Student: How does a binder grip a patch where acidic side chains and a lysine lie among tryptophans and a leucine? That is the problem at this site on a bacterial cupin type-2 domain-containing protein.

The target is: MDMDIKRNGSRPSQKGSQDWFTGTVRIDPLFQPQDPARAGAGQVTFEPGARTAWHTHPLGQTLIITAGLGWVQREGGPVEEVRPGDVVWFPPGLKHWHGASPTTAMTHIAVQESSGGKNVDWLEKVSDEQYRK

The starting minibinder, of 94 residues, is: DFSERIEEAYAELSPEEKEALKRLVRALYPGVKSEEELDEQALIAFKNLVHNADYEGSDSEKIRVGKEFVRGLEGSEEDPEEFYPSFRRRLRAQ

Backbone model:
């Protein structure tokens, strides 16, 4: 197998599913796992107030914040603000969510690995009350 | 849209199939206590199955695979938490 360059424009954008996102979210696929490599990645853009549901990753998740102003929260912890250049690590099994701040959009790259065909377990949505907290 | 189609497919599941999903939820999330919480988590579990069914599959194929999983789970004697990895291996072998 040889070097592969995936040109910008060859990977159509996707709307984030209402099942897993609140508000307007755009997903720009980057790469999928290619056995024996397990990592996949996407670039995700959240409009102000938009966010993921609570979720876990069996092998963890790394976020690389590239634009705007983001909010992240682990179960049981405070909401933490993240900015471009910040790198967030959620360890395997840690329940968390992430999204944009109420006033400012946010873009991050998300990297996670797949195990047994699964890279995420989605849980309940983050309510407006939880989000404001 | 895809989310609405998943919810319609979930609504079409038999009572026995929904009970199988609740058994899976109880196995994976033993802290769930109320019937209302179980109902909500069963739908979420079904959505996870459908969304993760195949990276290259159409929306219709993903829903079909999710339904097949639930039918298999309903008819299976395996513990629910062991059924999912076994099912995924069988699906990939096809």
């Amino acid at each position: 197998m040889d070097m592969d360059i995936k040109r910008n424009g060859s990977r159509p954008s996707q709307k984030g599913s209402q099942d897993w996102f609140t508000g307007t979210v755009r997903i720009d696929p980057l790469f999928q796992p290619q056995d024996p490599a397990r990592a996949g990645a996407g670039q995700v853009t959240f409009e102000p107030g938009a966010r993921t549901a609570w979720h876990t990753h069996p092998l963890g998740q790394t976020l690389i914040i590239t634009a705007g102003l983001g909010w992240v929260q682990r179960e049981g912890g405070p909401v933490e603000e993240v900015r471009p250049g910040d790198v967030v690590w959620f360890p395997p099994g840690l329940k968390h969510w992430h999204g944009a701040s109420p006033t400012t959009a946010m873009t991050h790259i998300a990297v996670q690995e797949s195990s047994g065909g699964k890279n995420v377990d989605w849980l309940e949505k983050v309510s407006d009350e939880q989000y404001r907290k | 849209d895809f989310s609405e189609r998943i919810e319609e497919a979930y609504a079409e599941l038999s009572p026995e199939e929904k009970e199988a999903l609740k058994r899976l939820v109880r196995a994976l999330y033993p802290g769930v206590k109320s019937e209302e919480e179980l109902d909500e988590q069963a739908l979420i579990a079904f959505k996870n199955l459908v969304h993760n069914a195949d990276y290259e599959g159409s929306d219709s194929e993903k829903i079909r695979v999710g339904k097949e999983f639930v039918r298999g789970l309903e008819g299976s004697e395996e513990d629910p938490e062991e059924f999912y990895p076994s099912f995924r291996r069988r699906l990939r072998a096809q």

Tutor: It has to cover greasy surface without leaving charges stranded away from water. All structures and binding changes here come from computation, not experiment. Each mutant is compared with the baseline, the best design so far.

Student: What does p.Ile44Gln/p.Tyr84Ala do to the binder?

Tutor: It is predicted to impair binding severely, and no reliable pose emerges. Ile44, in helix 3, rests against target Leu123 and Glu124, while Tyr84, in helix 5, only grazes target Lys118. Losing the nonpolar contact seems the likelier cause, though the two substitutions aren't separated.

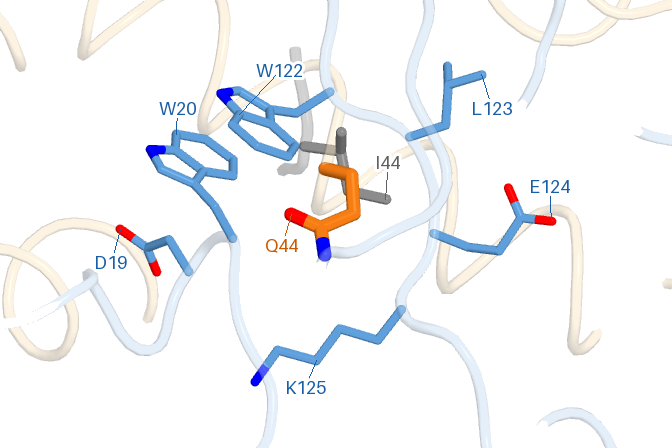
Close-up of p.Ile44Gln, with the old side chain gray, the new one orange and target residues, including Leu123 and Glu124, blue. Only one of the repeated predictions is pictured each time, with dashes for its possible hydrogen bonds; the discussion ignores those that don't recur across predictions.

Student: And p.Leu13Phe/p.Leu28Arg?

Tutor: Predicted binding improves, making this the baseline. Neither leucine has a lasting target contact, nor does the new loop residue Phe13. Arg28, in helix 2, forms a salt bridge with target Asp121, which plausibly outweighs repulsion from nearby target Lys118. Binder Gln41 also gains a hydrogen bond to target Glu124.

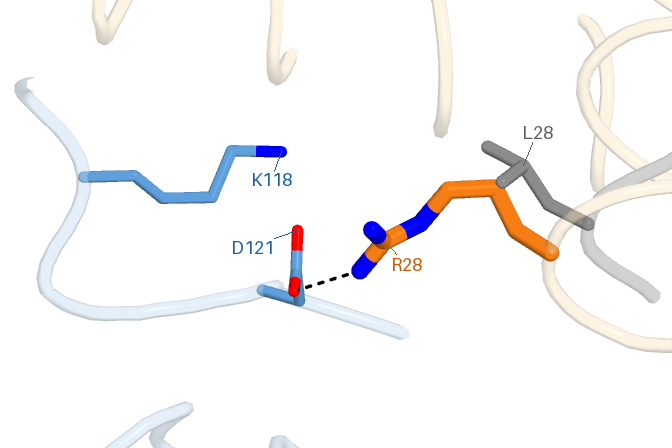
Substitution p.Leu28Arg with target Lys118 and Asp121.

Student: What about p.Glu37Lys/p.Ser86Asp?

Tutor: Binding is predicted to stay about the same, so neither is kept. These positions, in helices 3 and 5, don't engage the target before or after.

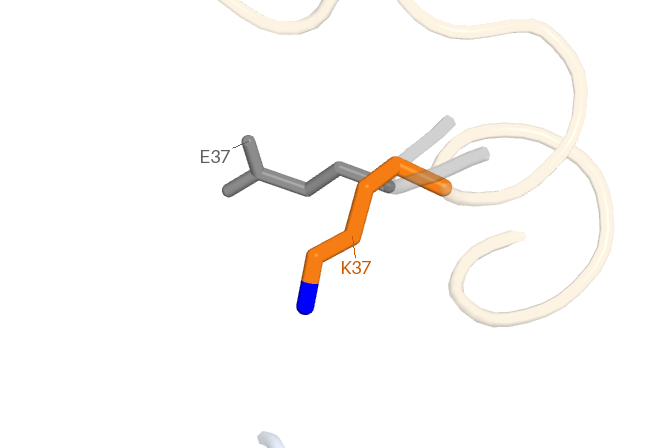
Substitution p.Glu37Lys, with no target residue near enough to draw.

Student: How does p.Asp1Glu/p.Ile44Glu fare?

Tutor: It greatly impairs predicted binding and leaves the pose uncertain. In the baseline, Asp1 hydrogen-bonds to target Gln18. Glu44 would put a negative charge against target Leu123 and the already acidic Glu124, probably a poor exchange for isoleucine.

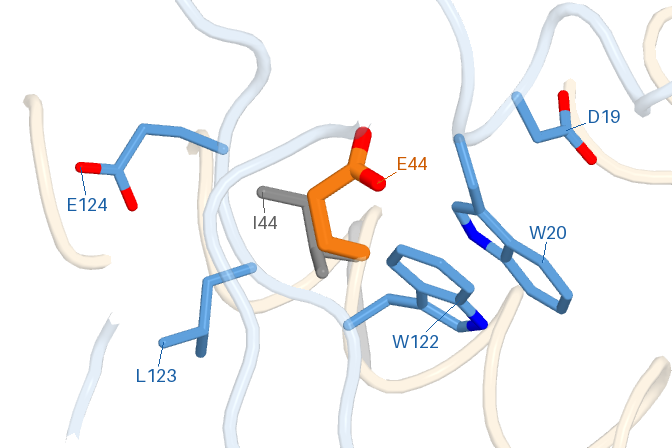
Substitution p.Ile44Glu with target Trp122, Leu123 and Glu124.

Student: What happens with p.Asp1Leu/p.Tyr29Lys/p.Asn48Asp?

Tutor: A large impairment is predicted, with no dependable complex. Asn48, in helix 3, lies against target Trp20 and Trp122 and hydrogen-bonds to the latter's backbone. Aspartate has a similar shape, but is charged and lacks the amide's hydrogen-bond donor. The mutant also gives up Asp1's hydrogen bond and loop residue Tyr29's contact with target Leu123, so the blame may be shared.

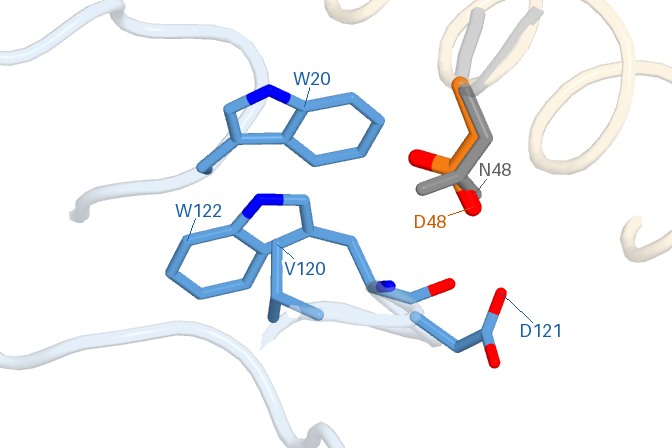
Substitution p.Asn48Asp, overlaid on the baseline's pose, with target Trp20 and Trp122.

Student: And p.Gln41Leu/p.Asn52Asp, both in helix 3?

Tutor: This pair is predicted to improve binding and is carried forward. Asn52 only brushes target Gly117, whereas Asp52 makes a salt bridge with target Lys118. That may pay for two losses: Leu41 trades the hydrogen bond to target Glu124 for faint contact with it and Leu123, and binder His51 stops packing against target Asp19.

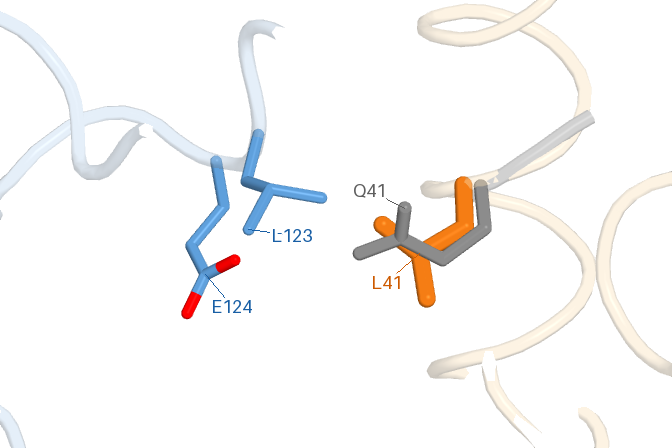
Substitution p.Gln41Leu with target Leu123 and Glu124.

Student: What comes of p.Glu36Ala/p.Gly57Ala?

Tutor: Predicted binding hardly moves, and the baseline stands. Neither position, in helix 3 and a loop respectively, holds on to the target in either form.

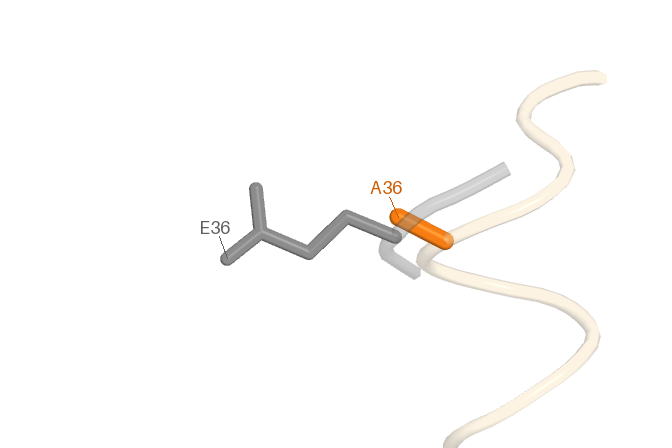
Substitution p.Glu36Ala, with no target residue in drawing range.

Student: How about p.Ile6Phe/p.Tyr29Trp/p.Glu40Leu?

Tutor: Together they are predicted to impair binding sharply, and the binder can't be placed with confidence. In the baseline, Ile6 in helix 1 skims target Asp19, Glu40 in helix 3 skims target Glu124, and Tyr29 leans on target Leu123. The bulkier rings may not fit, but that is conjecture.

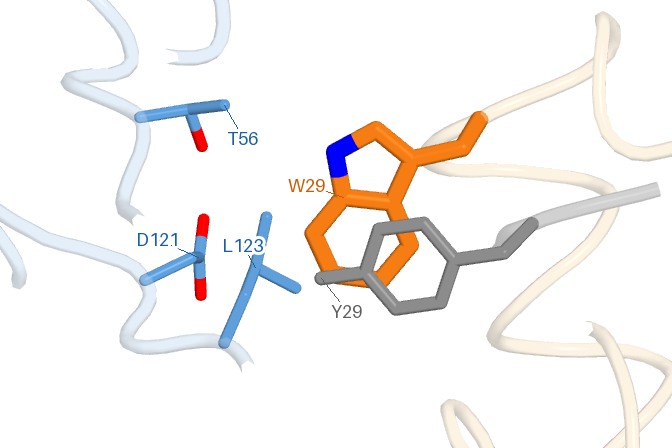
Substitution p.Tyr29Trp with target Thr56, Asp121 and Leu123.

Student: And p.Tyr29His/p.Pro85Ala?

Tutor: That is predicted to improve binding, so both join the baseline. His29 keeps the contact with target Leu123 and adds a hydrogen bond to target Asp121. A compact polar ring seems suited to this border between greasy and acidic surface. Position 85, in helix 5, has no persistent target contact, though replacing proline could help the helix.

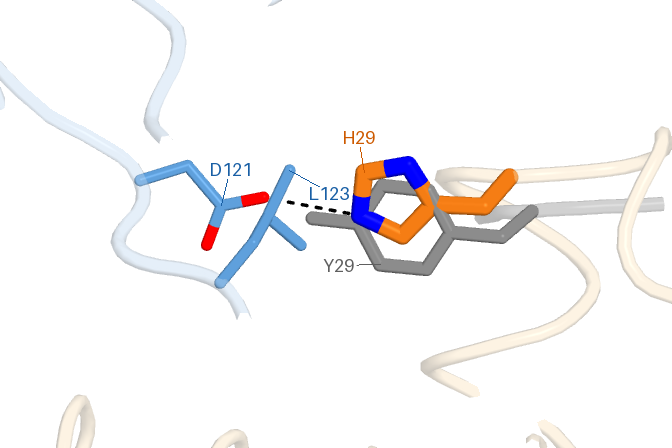
Substitution p.Tyr29His with target Asp121 and Leu123.

Student: What does p.Asp1Ser/p.Glu36Ala/p.Glu68Ala do?

Tutor: It leaves predicted binding essentially unchanged and isn't adopted. Asp1 by now only grazes target Gln18, as does serine, while positions 36 and 68, the latter in helix 4, stay out of the interface.

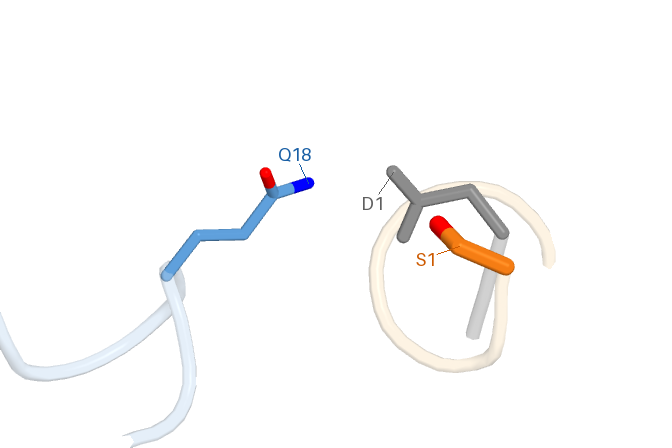
Substitution p.Asp1Ser with target Gln18.

Student: What about p.His29Tyr/p.His51Val/p.Arg92Val?

Tutor: Predicted binding is badly impaired, with no trustworthy pose. Three hydrogen-bonding side chains go at once: His29 reaches target Asp121, His51 in helix 3 reaches target Asp19, and Arg92 in helix 5 reaches the backbone of target Gly116. In this baseline His51 also lies against target Asp19 and Trp20. Since earlier baselines tolerate Tyr29, I suspect the other two substitutions more.

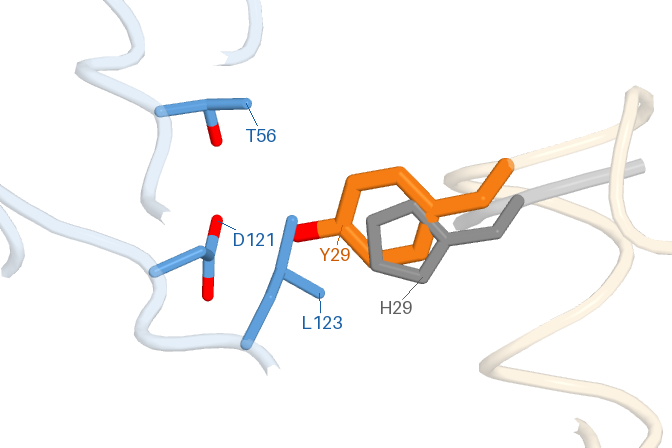
Substitution p.His29Tyr with target Thr56, Asp121 and Leu123.

Student: And p.Ser3Asp/p.Arg28Phe?

Tutor: This mutant is predicted to impair binding heavily. Ser3, in helix 1, hydrogen-bonds to target Asp19, whereas Asp3 presses a like charge against it. Phe28 loses the salt bridge to target Asp121 and makes only glancing contact. Both changes plausibly hurt, despite new packing between binder Leu41 and target Leu123.

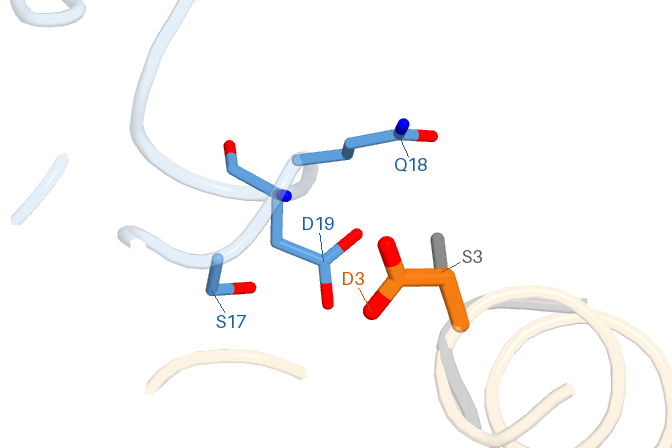
Substitution p.Ser3Asp with target Ser17, Gln18 and Asp19.

Student: How does p.Glu37Lys/p.Leu49Val/p.Ala53Ile fare?

Tutor: An improvement in binding is predicted, and all three are kept. Lys37 forms a salt bridge with target Glu124, and binder Leu41 settles against target Leu123. Positions 49, in helix 3, and 53, in a loop, make no stable target contact.

The same p.Glu37Lys finds no partner in the earlier mutant. Perhaps the accompanying substitutions, or those adopted in between, let it reach, so lysine can't take sole credit.

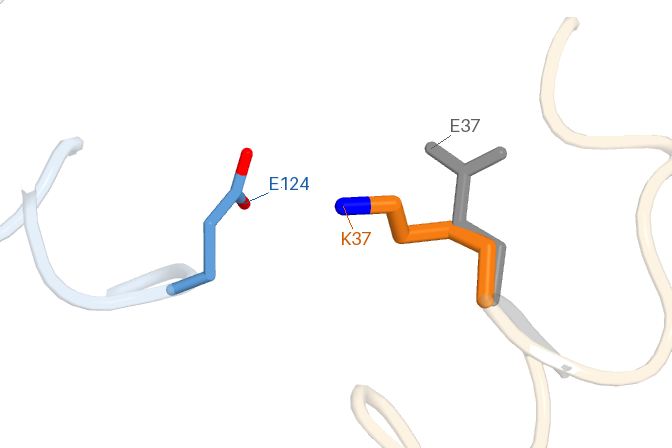
Substitution p.Glu37Lys with target Glu124.

Student: What happens with p.Lys37Arg/p.Lys47Phe?

Tutor: It is predicted to impair binding greatly. Arg37 keeps the bridge to target Glu124 but approaches the like charge of target Lys95. Phe47, in helix 3, still covers target Asp19 and Trp20, yet loses lysine's salt bridge to Asp19, probably a costly loss. Among other shifts, target Lys118 pairs with binder Glu81 instead of Asp52, and binder Leu41 loses its packing.

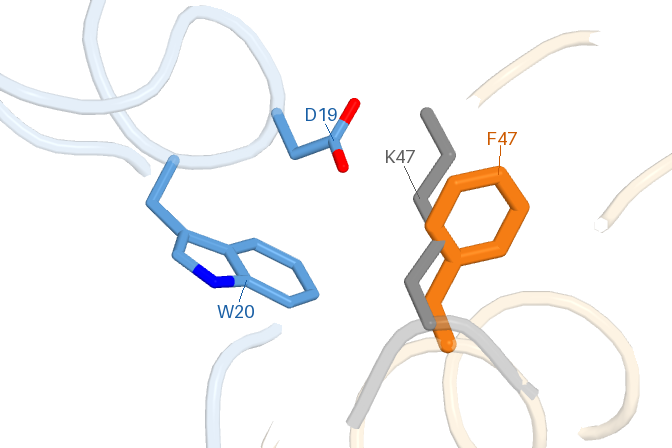
Substitution p.Lys47Phe with target Asp19 and Trp20.

Student: And p.Asp1Ser/p.Glu8Ala?

Tutor: No real change in binding is predicted, so the baseline remains. Either residue at position 1 merely brushes target Gln18, and position 8, in helix 1, has no regular target partner.

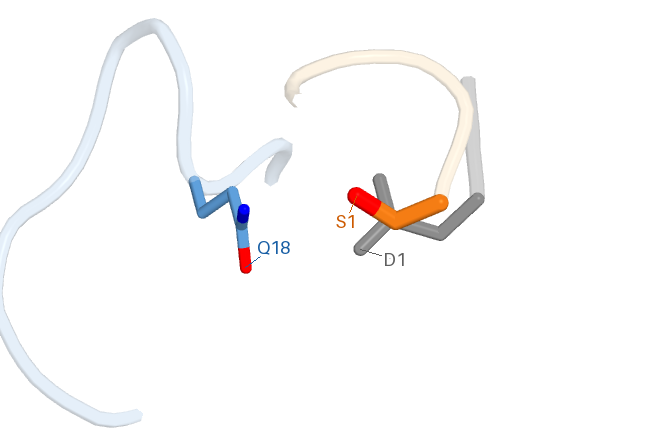
Substitution p.Asp1Ser beside target Gln18.

Student: What of p.Ile6Val/p.Ile44Leu?

Tutor: Conservative as they look, they strongly impair predicted binding. Val6 loses a faint contact with target Asp19, and Leu44 meets target Leu123 but no longer Glu124. Binder Leu41's packing also goes, as does a hydrogen bond from binder Arg88 to the backbone of target Gly117. Isoleucine's branching may matter as well as its greasiness.

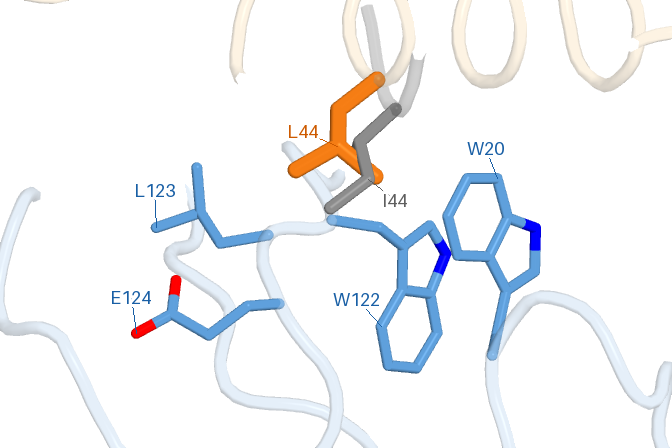
Substitution p.Ile44Leu with target Trp20, Trp122, Leu123 and Glu124.

Student: How about p.Lys47Glu/p.Asp54Gly?

Tutor: Binding is predicted to be much impaired, without a convincing pose. Glu47 would face target Asp19 with a like charge where lysine offers a salt bridge. That seems more important than losing loop residue Asp54's light touch on target Gly117.

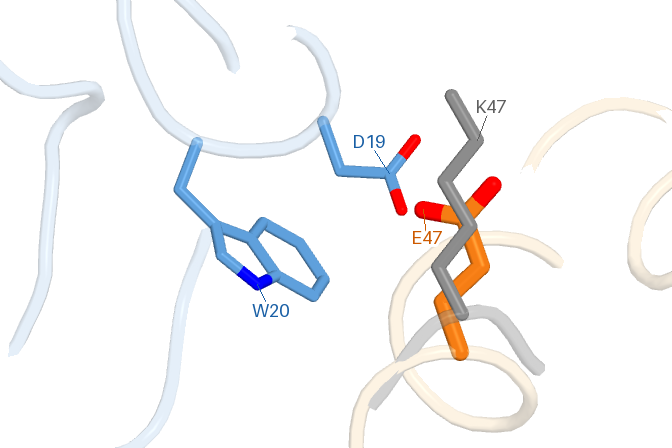
Substitution p.Lys47Glu with target Asp19 and Trp20.

Student: And p.Glu78Leu/p.Arg89Ala?

Tutor: Predicted binding stays about level, and neither is retained. These positions, in a loop and helix 5, lack lasting target contacts before and after.

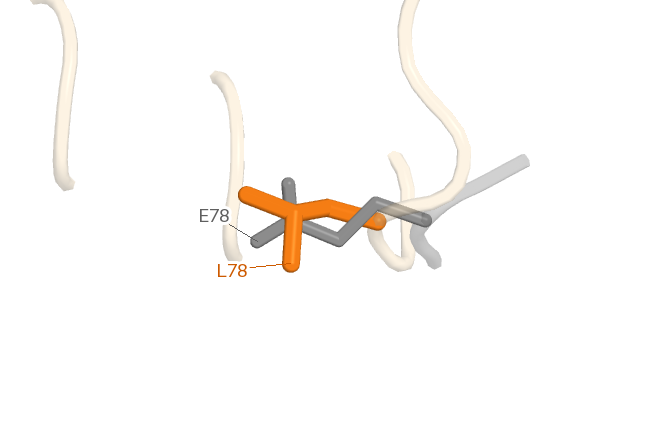
Substitution p.Glu78Leu, with no target residue close enough to show.

Student: Which design comes out best?

Tutor: The one carrying p.Leu13Phe/p.Leu28Arg/p.Tyr29His/p.Glu37Lys/p.Gln41Leu/p.Leu49Val/p.Asn52Asp/p.Ala53Ile/p.Pro85Ala. It is predicted to bind far better than the start, with a confidently modelled interface.

Its sequence is: DFSERIEEAYAEFSPEEKEALKRLVRARHPGVKSEEKLDELALIAFKNVVHDIDYEGSDSEKIRVGKEFVRGLEGSEEDPEEFYASFRRRLRAQ

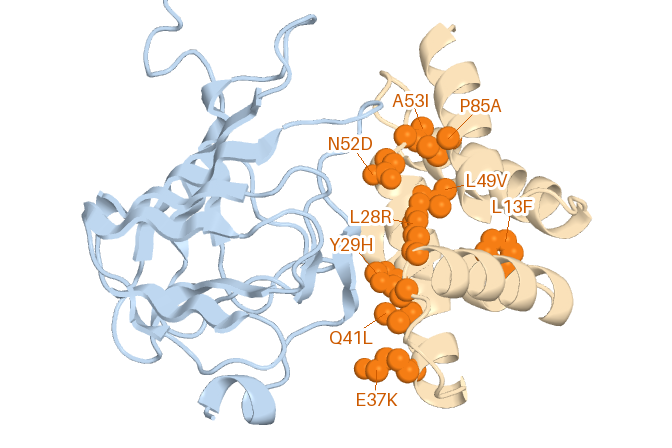
The final complex, with the target pale blue, the binder pale orange and side chains that differ from the start as orange spheres.

Student: So what does this target want from a binder?

Tutor: The predictions favor an interface centered on helix 3. Nonpolar Leu41 and Ile44 cover target Leu123, Asn48 offers a neutral amide to the backbone of target Trp122, and Lys47 and His51 both rest on target Trp20 while giving target Asp19 polar partners.

Around that core they favor complementary charges and hydrogen bonds: Ser3 for target Asp19, Arg28 and His29 for target Asp121, Lys37 for target Glu124, Asp52 for target Lys118, and Arg88 for the backbone of target Gly117.

They disfavor acids at binder positions 3, 44, 47 and 48, phenylalanine in place of Arg28 or Lys47, and even leucine in place of Ile44, while changes confined to the fringe mostly do little. Because every mutant combines substitutions, each single-position preference remains an inference.